The target is a bacterial Peptidase M54, shown as a sequence that may be only one domain of the protein.

Target sequence: MIRIVTLSEFPPDVIDFVTRRLHAAYGMGCELEGEGEIPADALDDEQSAYDAVKVVDEMDDDVTLYADDKIVYLTNEPLTAPPGPMGRGPVDGYAQYGGGKALVTAHGLPDKGLPLEVGLAKRAAHYVGHLWDLHHCFDPRCAMHPGWSPGFAAYPEVALCLFDREKSERKIKLGSS

Starting binder, 63 residues: MRIFDLVVEYLEENFSDKYEKHRVLERAEDFIFENGFMFPAADGEEEENREIHELFKEFEKRR

The two are predicted to dock like this:
């Protein structure tokens, strides 16, 4: 089950689009679970953006996961990566790689040349893939293609290429056993 | 150059089989992640980074 938790206000038709496209992409049930608030103390004042790892970590304290459940938090707020070898900088999301929780932002989507719901669904599908151990993909039609690529706006499909679809099916089957 | 573009350039120069390219990409990303970079966990613009280039040269030697 892919569970959606909103941390910002979103039109219901946007959430419906995202849940339907995630279900189609992964063959898993996908539902709006509920609403929450982005933790104020996760704000990085220097970047004027929320530390994506800290947001996920703080939300983790309040949610019980069933085995094989994935949670996708949705926000409109700008996100940044924590300090590290590559430095701080804007990101469109974060996933606990091979884990249970991801955070995705709609921030910056109005400027990308896709309808908001399509762009958000593509980002969400990308980070759900990371939760199932999918890596990036060089195919611009694949949801695992990097979101900063010019190909993001060129292809409105919310789908995996054959390689990543086969991998996700194998990972989901193993995780469900 | 972003780390992803560096990896793709390496793949195009050294491999022709599509499934092999996917598997090598997976290994490259795993290697980078194991060495402390957030690359597979969060997508953002990475600036050119001398440490990443040196790290990737090490990956090339081990393949």
């Amino acid at each position: 089950m892919i569970r959606i938790v909103t941390l910002s206000e979103f039109p219901p038709d946007v959430i419906d689009f995202v849940t339907r496209r995630l279900h189609a992409a992964y063959g898993m049930g996908c539902e709006l679970e509920g609403e929450g608030e982005i933790p104020a103390d996760a704000l990085d004042d220097e970047q004027s953006a929320y530390d994506a790892v800290k947001v996920v970590d703080e939300m983790d304290d309040d949610v019980t996961l069933y085995a094989d459940d994935k949670i996708v938090y949705l926000t409109n707020e700008p996100l940044t990566a924590p300090p590290g070898p590559m430095g701080r900088g804007p990101v469109d999301g974060y996933a606990q790689y091979g884990g249970g929780k991801a955070l995705v932002t709609a921030h910056g989507l109005p400027d990308k040349g896709l309808p908001l719901e399509v762009g958000l669904a593509k980002r969400a599908a990308h980070y759900v893939g990371h939760l199932w151990d999918l890596h990036h993909c060089f195919d611009p039609r694949c949801a695992m293609h990097p979101g900063w690529s010019p190909g993001f706006a060129a292809y409105p499909e919310v789908a995996l290429c054959l390689f990543d679809r086969e991998k996700s099916e194998r990972k989901i089957k193993l995780g469900s056993s | 150059m972003r780390i992803f573009d560096l990896v793709v350039e390496y793949l195009e120069e050294n491999f022709s089989d599509k499934y092999e390219k996917h598997r090598v990409l997976e290994r490259a990303e795993d290697f980078i992640f194991e060495n402390g970079f957030m690359f597979p966990a969060a997508d953002g613009e990475e600036e050119e980074n001398r440490e990443i280039h040196e790290l990737f040269k090490e990956f090339e030697k081990r393949r």

Every structure and every outcome described here is computed, not measured, and no experiment has yet checked any of them.

## F4L

Is F4L a gain-of-affinity substitution in the starting design, our first incumbent? No, it is predicted to reduce affinity. F4 sits on the binder's first helix, where its ring packs against the target's H136, C137, F138, P146 and W148. L4 still reaches H136, P146 and W148, but it loses C137 and F138. Elsewhere, the binder's K18 lets go of F138, while I3 picks up M86. Leucine is smaller than phenylalanine and has no aromatic ring, so it probably fills this greasy, ring-lined patch less well. The incumbent keeps F4.

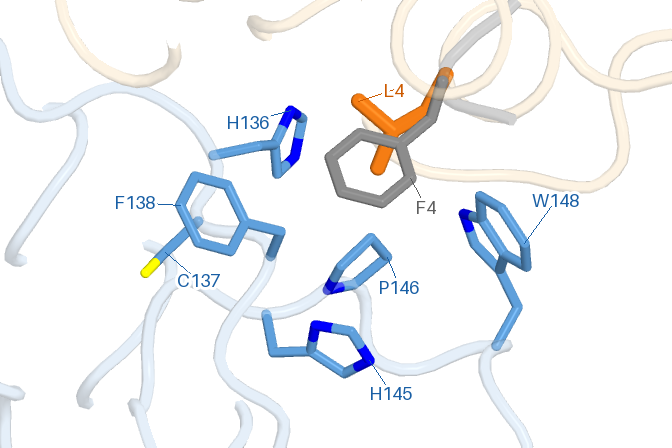
Close-up of F4L, with the old side chain in gray, the new one in orange and the target's H136, C137, F138, H145, P146 and W148 in blue. In every panel, a dashed line is a polar contact in that particular model; the discussion ignores those that don't recur across predictions.

## K18Y + H22K + P40V

Will the target be bound less tightly after K18Y + H22K + P40V? No, more tightly, according to the prediction. Positions 18 and 22 lie on the binder's second helix, and position 40 is in the loop that follows it.

K18 only packs on the target's F138. Y18 packs on F138, D139 and C161, and hydrogen-bonds to D139. H22 packs on F138 and F163; K22 keeps both, adds C137 and forms a salt bridge with D164. V40 keeps the backbone hydrogen bond to H130 that P40 made, and now packs on H136 as well.

There are costs: the binder's F4 loses F138, F39 loses H136, and E26 now sits near the like-charged D164. There are also gains, as V8 reaches F138 and Y19 hydrogen-bonds to E166. A plausible reading is that a tyrosine and a lysine suit a surface that mixes rings with acids, but the three substitutions arrive together and none can claim the credit alone. All three enter the incumbent.

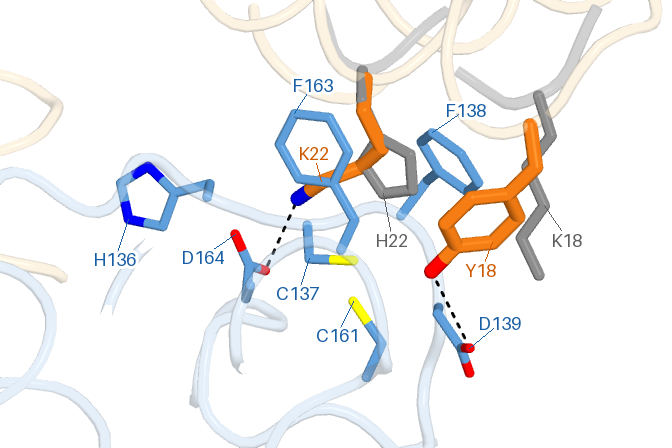
Close-up of K18Y and H22K with the target's H136, C137, F138, D139, C161, F163 and D164.

## A41L + H53F

Could I trouble you to assess whether A41L + H53F turns this binder into a better or a worse binder? A better binder, the model predicts. Can we see why? Not easily. In the loop, A41 packs on the target's Y94 and pairs backbone to backbone with A95, yet L41 has no steady contact at all. H53, on the third helix, touches nothing on the target, and neither does F53.

What does change is the pose. The binder's L25 now packs on F138 as well as C137, and V40's backbone hydrogen bond moves from H130 to W148. Meanwhile F37 loses P85 and A42 loses V91. The contacts don't explain the gain, and the two substitutions can't be separated. Both are carried forward.

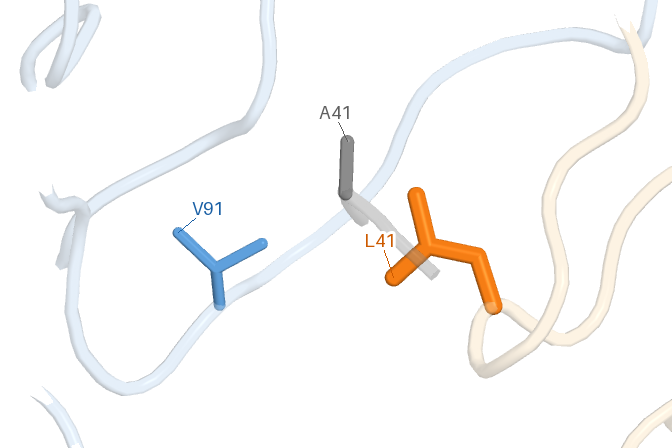
Close-up of A41L, with the old binder laid onto the new pose, near the target's V91.

## L25K

Would it be possible for you to tell me how binding shifts, if at all, with the L25K variant? It shifts sharply downward in the prediction. L25 is on the second helix, packed against the target's C137 and F138. With K25 the model finds no placement it can trust, so there are no new contacts to interpret. A charged side chain is probably a poor guest where a greasy one was resting on a cysteine and a ring. L25 stays.

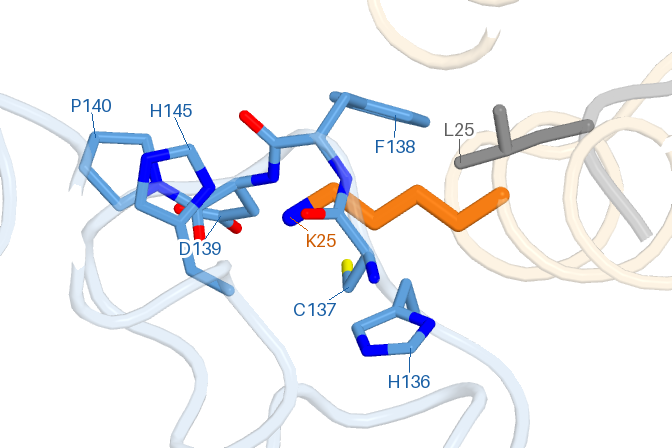
Close-up of L25K, laid onto the earlier design's pose, with the target's H136, C137, F138, D139, P140 and H145.

## L25F

Now keep the position greasy. Does L25F raise, lower or preserve binding to the target? It lowers it, and by a large margin, in the model's estimate. L25 packs on the target's C137 and F138; for F25, once again, no dependable pose emerges. Since phenylalanine is also hydrophobic, greasiness alone can't be the whole requirement here. The larger, flat ring may simply not fit where leucine does. The incumbent is unchanged.

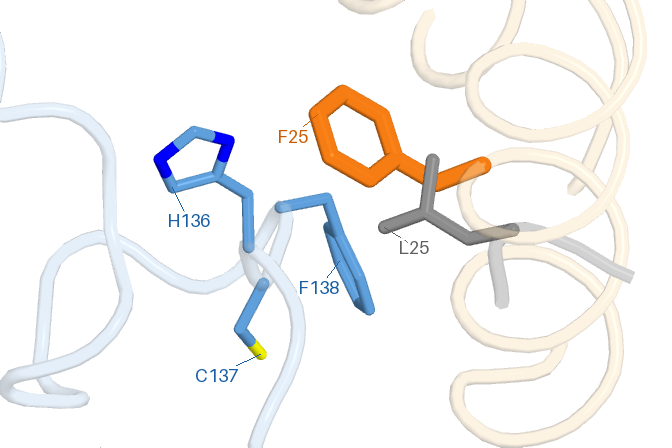
Close-up of L25F with the target's H136, C137 and F138.

## E29N

Does E29N reduce the binder's affinity for the target? Yes, affinity is predicted to fall a long way. E29, farther along the second helix, packs on the target's H135 and H136, and its side chain hydrogen-bonds to H136 and to that residue's backbone. N29 keeps only the packing on H135.

Asparagine is polar too, so why isn't it a fair substitute? It is shorter and carries no charge, which probably leaves it unable to hold H136. Other contacts go as well: the binder's Y18 loses C161, Y19 loses its hydrogen bond to E166, and R23 loses F163. E26 gains packing on K167, evidently not enough to compensate. E29 remains.

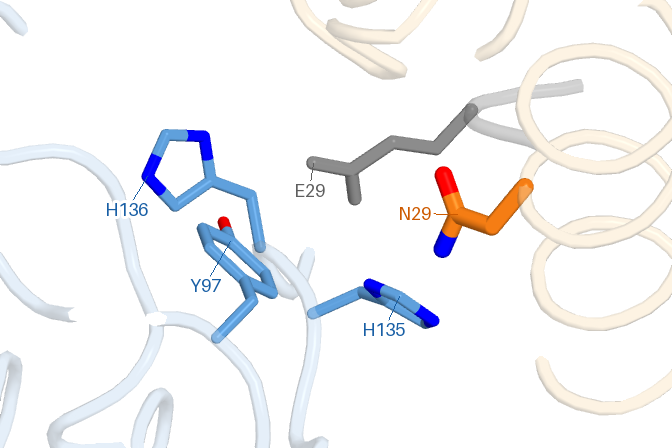
Close-up of E29N with the target's Y97, H135 and H136.

## L25Q

Is L25Q a gain-of-affinity substitution? No, it is expected to reduce affinity greatly. Glutamine is close to leucine in size but polar, and it carries no charge. In place of L25's packing on the target's C137 and F138, the model again offers no pose worth trusting. Polarity by itself is probably unwelcome at this greasy contact, with or without a charge. The incumbent still carries L25.

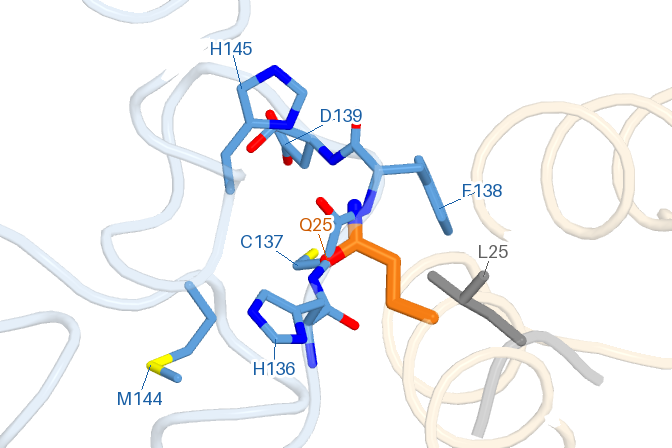
Close-up of L25Q, laid onto the earlier design's pose, with the target's H136, C137, F138, D139, M144 and H145.

## F33K

Will the target be bound less tightly after F33K? No, more tightly, by the model's reckoning. F33 is near the end of the second helix and makes no steady contact with the target. K33 hydrogen-bonds to the target's Y97, and the binder's Y19 also gains packing on L162. A polar, charged side chain can probably use a tyrosine at this edge in a way that the idle phenylalanine did not. This substitution stands alone, so the gain belongs to it, and K33 joins the incumbent.

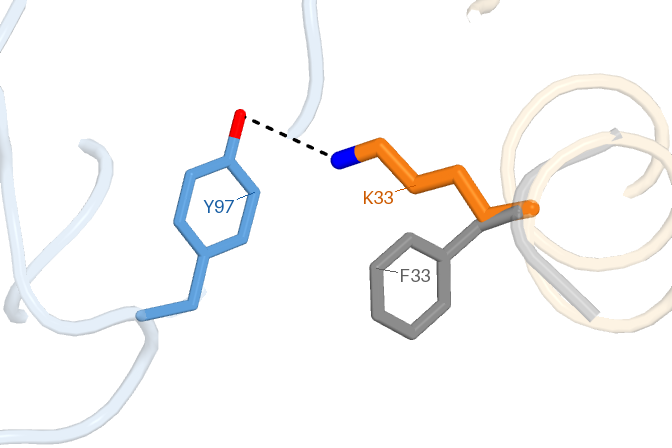
Close-up of F33K with the target's Y97.

## D5E

Could I trouble you to assess whether D5E makes a better or a worse binder? A worse binder, the prediction says. D5, on the first helix, only grazes the target's W148. E5 has the same charge on a longer side chain, and it does pack on W148. So a contact is gained, yet the ranking drops. The binder's Y19 loses L162, but nothing here clearly accounts for the result. D5 is retained.

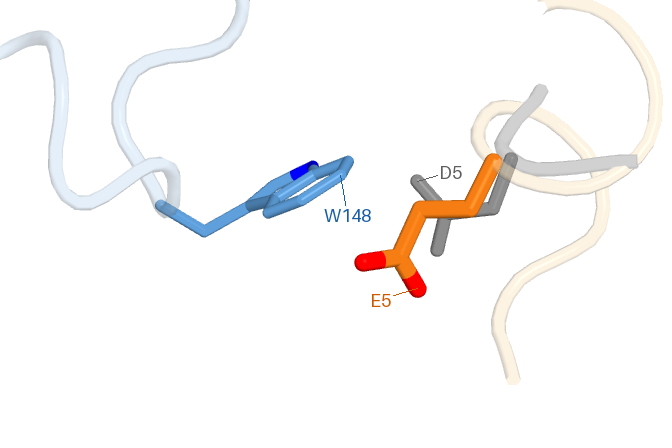
Close-up of D5E with the target's W148.

## E54R

Would it be possible for you to tell me how binding shifts, if at all, with the E54R variant? It doesn't shift noticeably in the prediction. Position 54 is on the third helix, and neither E54 nor R54 has a steady contact with the target. Even a full reversal of charge appears to matter little this far from the interface. The incumbent keeps E54.

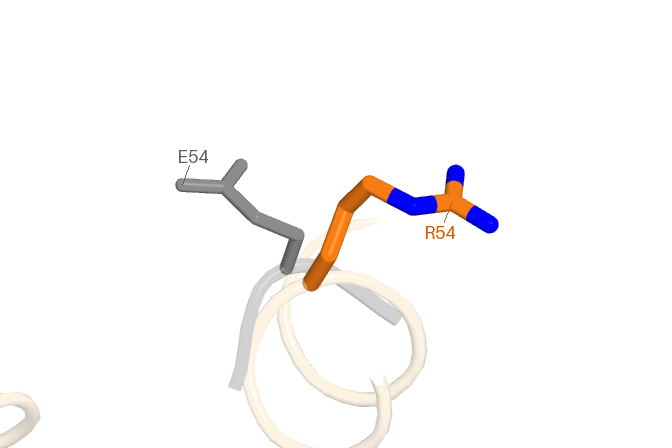
Close-up of E54R, with no target residue close enough to be drawn.

## F59Y

Does F59Y raise, lower or preserve binding? It preserves it, as far as the model can tell. F59 is also on the third helix, away from the target, and Y59 is no closer. Adding a hydroxyl to a ring that meets nothing on the target gives it nothing new to bind. F59 stays in the incumbent.

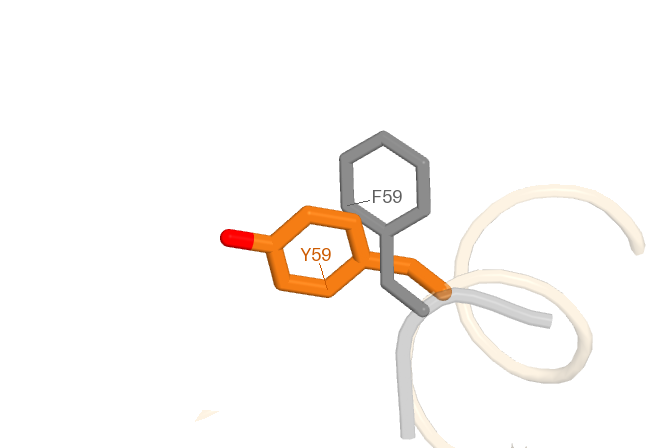
Close-up of F59Y, with no target residue close enough to be drawn.

## M38L

Does M38L reduce the binder's affinity for the target? No, affinity is predicted to hold steady. M38 lies in the loop after the second helix and has no steady contact in the incumbent. L38 packs on the target's M86 and G87. Shouldn't new contacts help? Not necessarily: here they bring no visible benefit, and the contacts don't say why. M38 is kept.

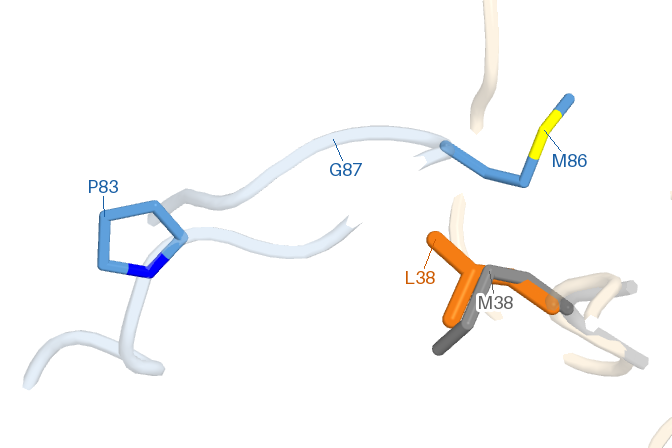
Close-up of M38L with the target's P83, M86 and G87.

## Y18N + K22R

Is Y18N + K22R a gain-of-affinity change? No, the pair is predicted to reduce affinity severely. Y18 packs on the target's F138, D139 and C161 and hydrogen-bonds to D139; N18 does little more than brush F138. K22 packs on C137, F138 and F163 with a salt bridge to D164. R22 loses C137, and its salt bridge goes to D139 instead. The binder's Y19 also loses L162.

Asparagine has no ring to lay against F138, which may account for part of the loss. The variant doesn't show how much is due to each substitution. Y18 and K22 both stay.

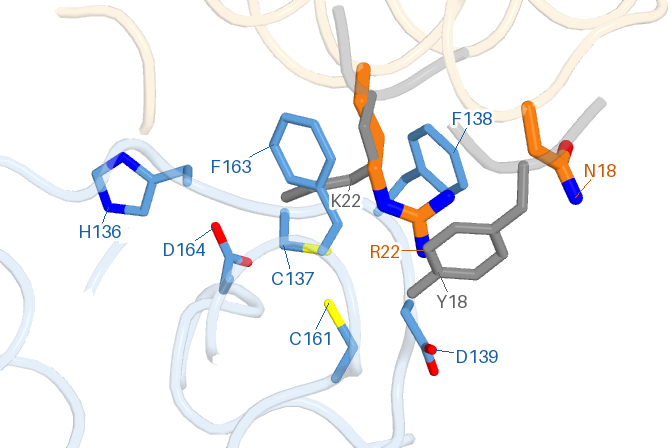
Close-up of Y18N and K22R with the target's H136, C137, F138, D139, C161, F163 and D164.

## Y19R + E54R

Will the target be bound less tightly after Y19R + E54R? No, about equally tightly, the model suggests. Y19, on the second helix, packs on the target's L162, F163 and E166 and hydrogen-bonds to E166. R19 packs on F163 and forms a salt bridge with E166. Position 54 touches nothing before or after. A positive charge facing an acid probably makes up for the packing lost with the ring. The incumbent is unchanged.

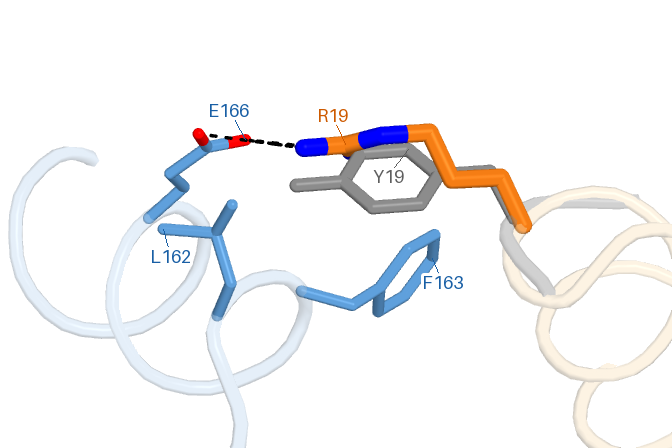
Close-up of Y19R with the target's L162, F163 and E166.

## Y19R

And Y19R by itself: a better or a worse binder? Neither; it is predicted to stay comparable. R19 shows the same exchange, giving up L162 and the hydrogen bond to E166 for a salt bridge with E166, while still packing on F163. With E54 left in place, we can see that the tolerance belongs to position 19 and didn't depend on a partner. Y19 remains.

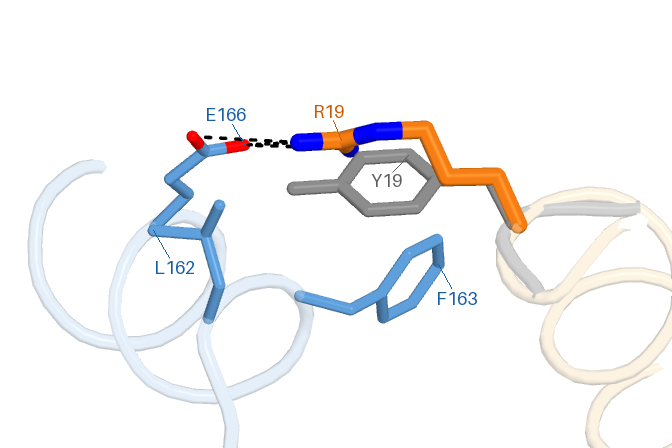
Close-up of Y19R as a single substitution, with the target's L162, F163 and E166.

## N35R

How does binding shift, if at all, with the N35R variant? It doesn't, to any degree the model registers. Position 35 is at the far end of the second helix, and neither N35 nor R35 holds a steady contact with the target. The binder's Y19 loses L162, apparently at little cost. An added positive charge with no partner on the target seems to be neutral here. N35 stays.

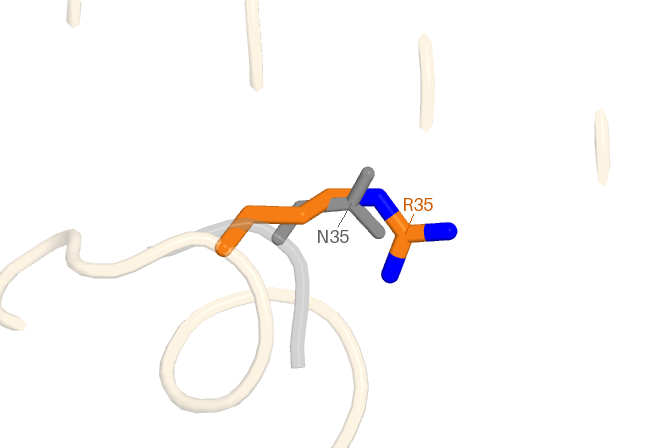
Close-up of N35R, with no target residue close enough to be drawn.

## L11W + Y18V + K33W

Does L11W + Y18V + K33W raise, lower or preserve binding? It lowers it, and the predicted drop is large. L11, on the first helix, just touches the target's F138, and W11 has no steady contact. Y18 gives up F138, C161 and D139, as V18 reaches none of them. K33's hydrogen bond to Y97 becomes packing by W33 on the same residue.

The pose shifts too. The binder's Y19 loses L162, F163 and E166, while F4 gains F138 and L25 gains H136. Valine has neither a ring nor a polar group to replace what tyrosine offered, which may contribute, but three substitutions at once leave the blame shared. None is adopted.

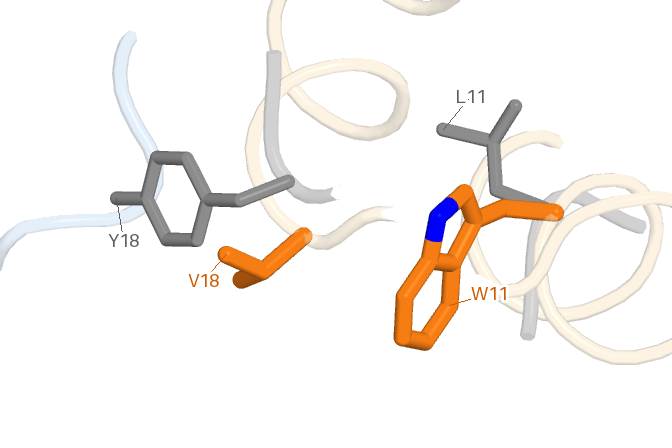
Close-up of L11W and Y18V, with the old binder laid onto the new pose and no target residue close enough to be drawn.

## Where the incumbent ends up

The overall best is the design carrying K18Y + H22K + P40V, A41L + H53F and F33K, predicted to bind far better than the starting binder.

Final binder: MRIFDLVVEYLEENFSDYYEKKRVLERAEDFIKENGFMFVLADGEEEENREIFELFKEFEKRR

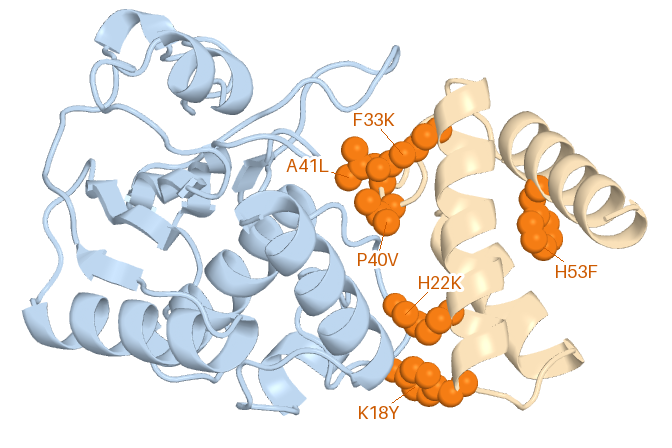
The whole final complex, with the target in pale blue, the binder in pale orange and the side chains that differ from the start as orange spheres.

## What this target asks of a binder

Most of the interface is carried by the binder's second helix, with help from F4 on the first. The predictions favor a greasy side chain of the right shape at position 25, against the target's C137 and F138. Leucine serves, while lysine, glutamine and phenylalanine all cost heavily. At position 4 they favor phenylalanine over the smaller leucine.

At position 29 they favor glutamate, which holds H136 where asparagine does not. At position 33, lysine beats an idle phenylalanine by reaching Y97; tryptophan there was tried only in company, so its own effect is unknown.

Tyrosine at 18 and lysine at 22 look well matched to F138, D139 and D164, but both were only ever changed alongside other positions, so that lesson is tentative. The same caution covers V40, L41 and F53.

Position 19 accepts tyrosine or arginine, both of which engage E166. Positions 35, 54 and 59 tolerated the changes tried, away from the target. What should be avoided? Above all, disturbing L25 or shortening E29. Nor should a new contact be taken as a gain in itself: D5E and M38L each added packing, and neither is predicted to improve binding.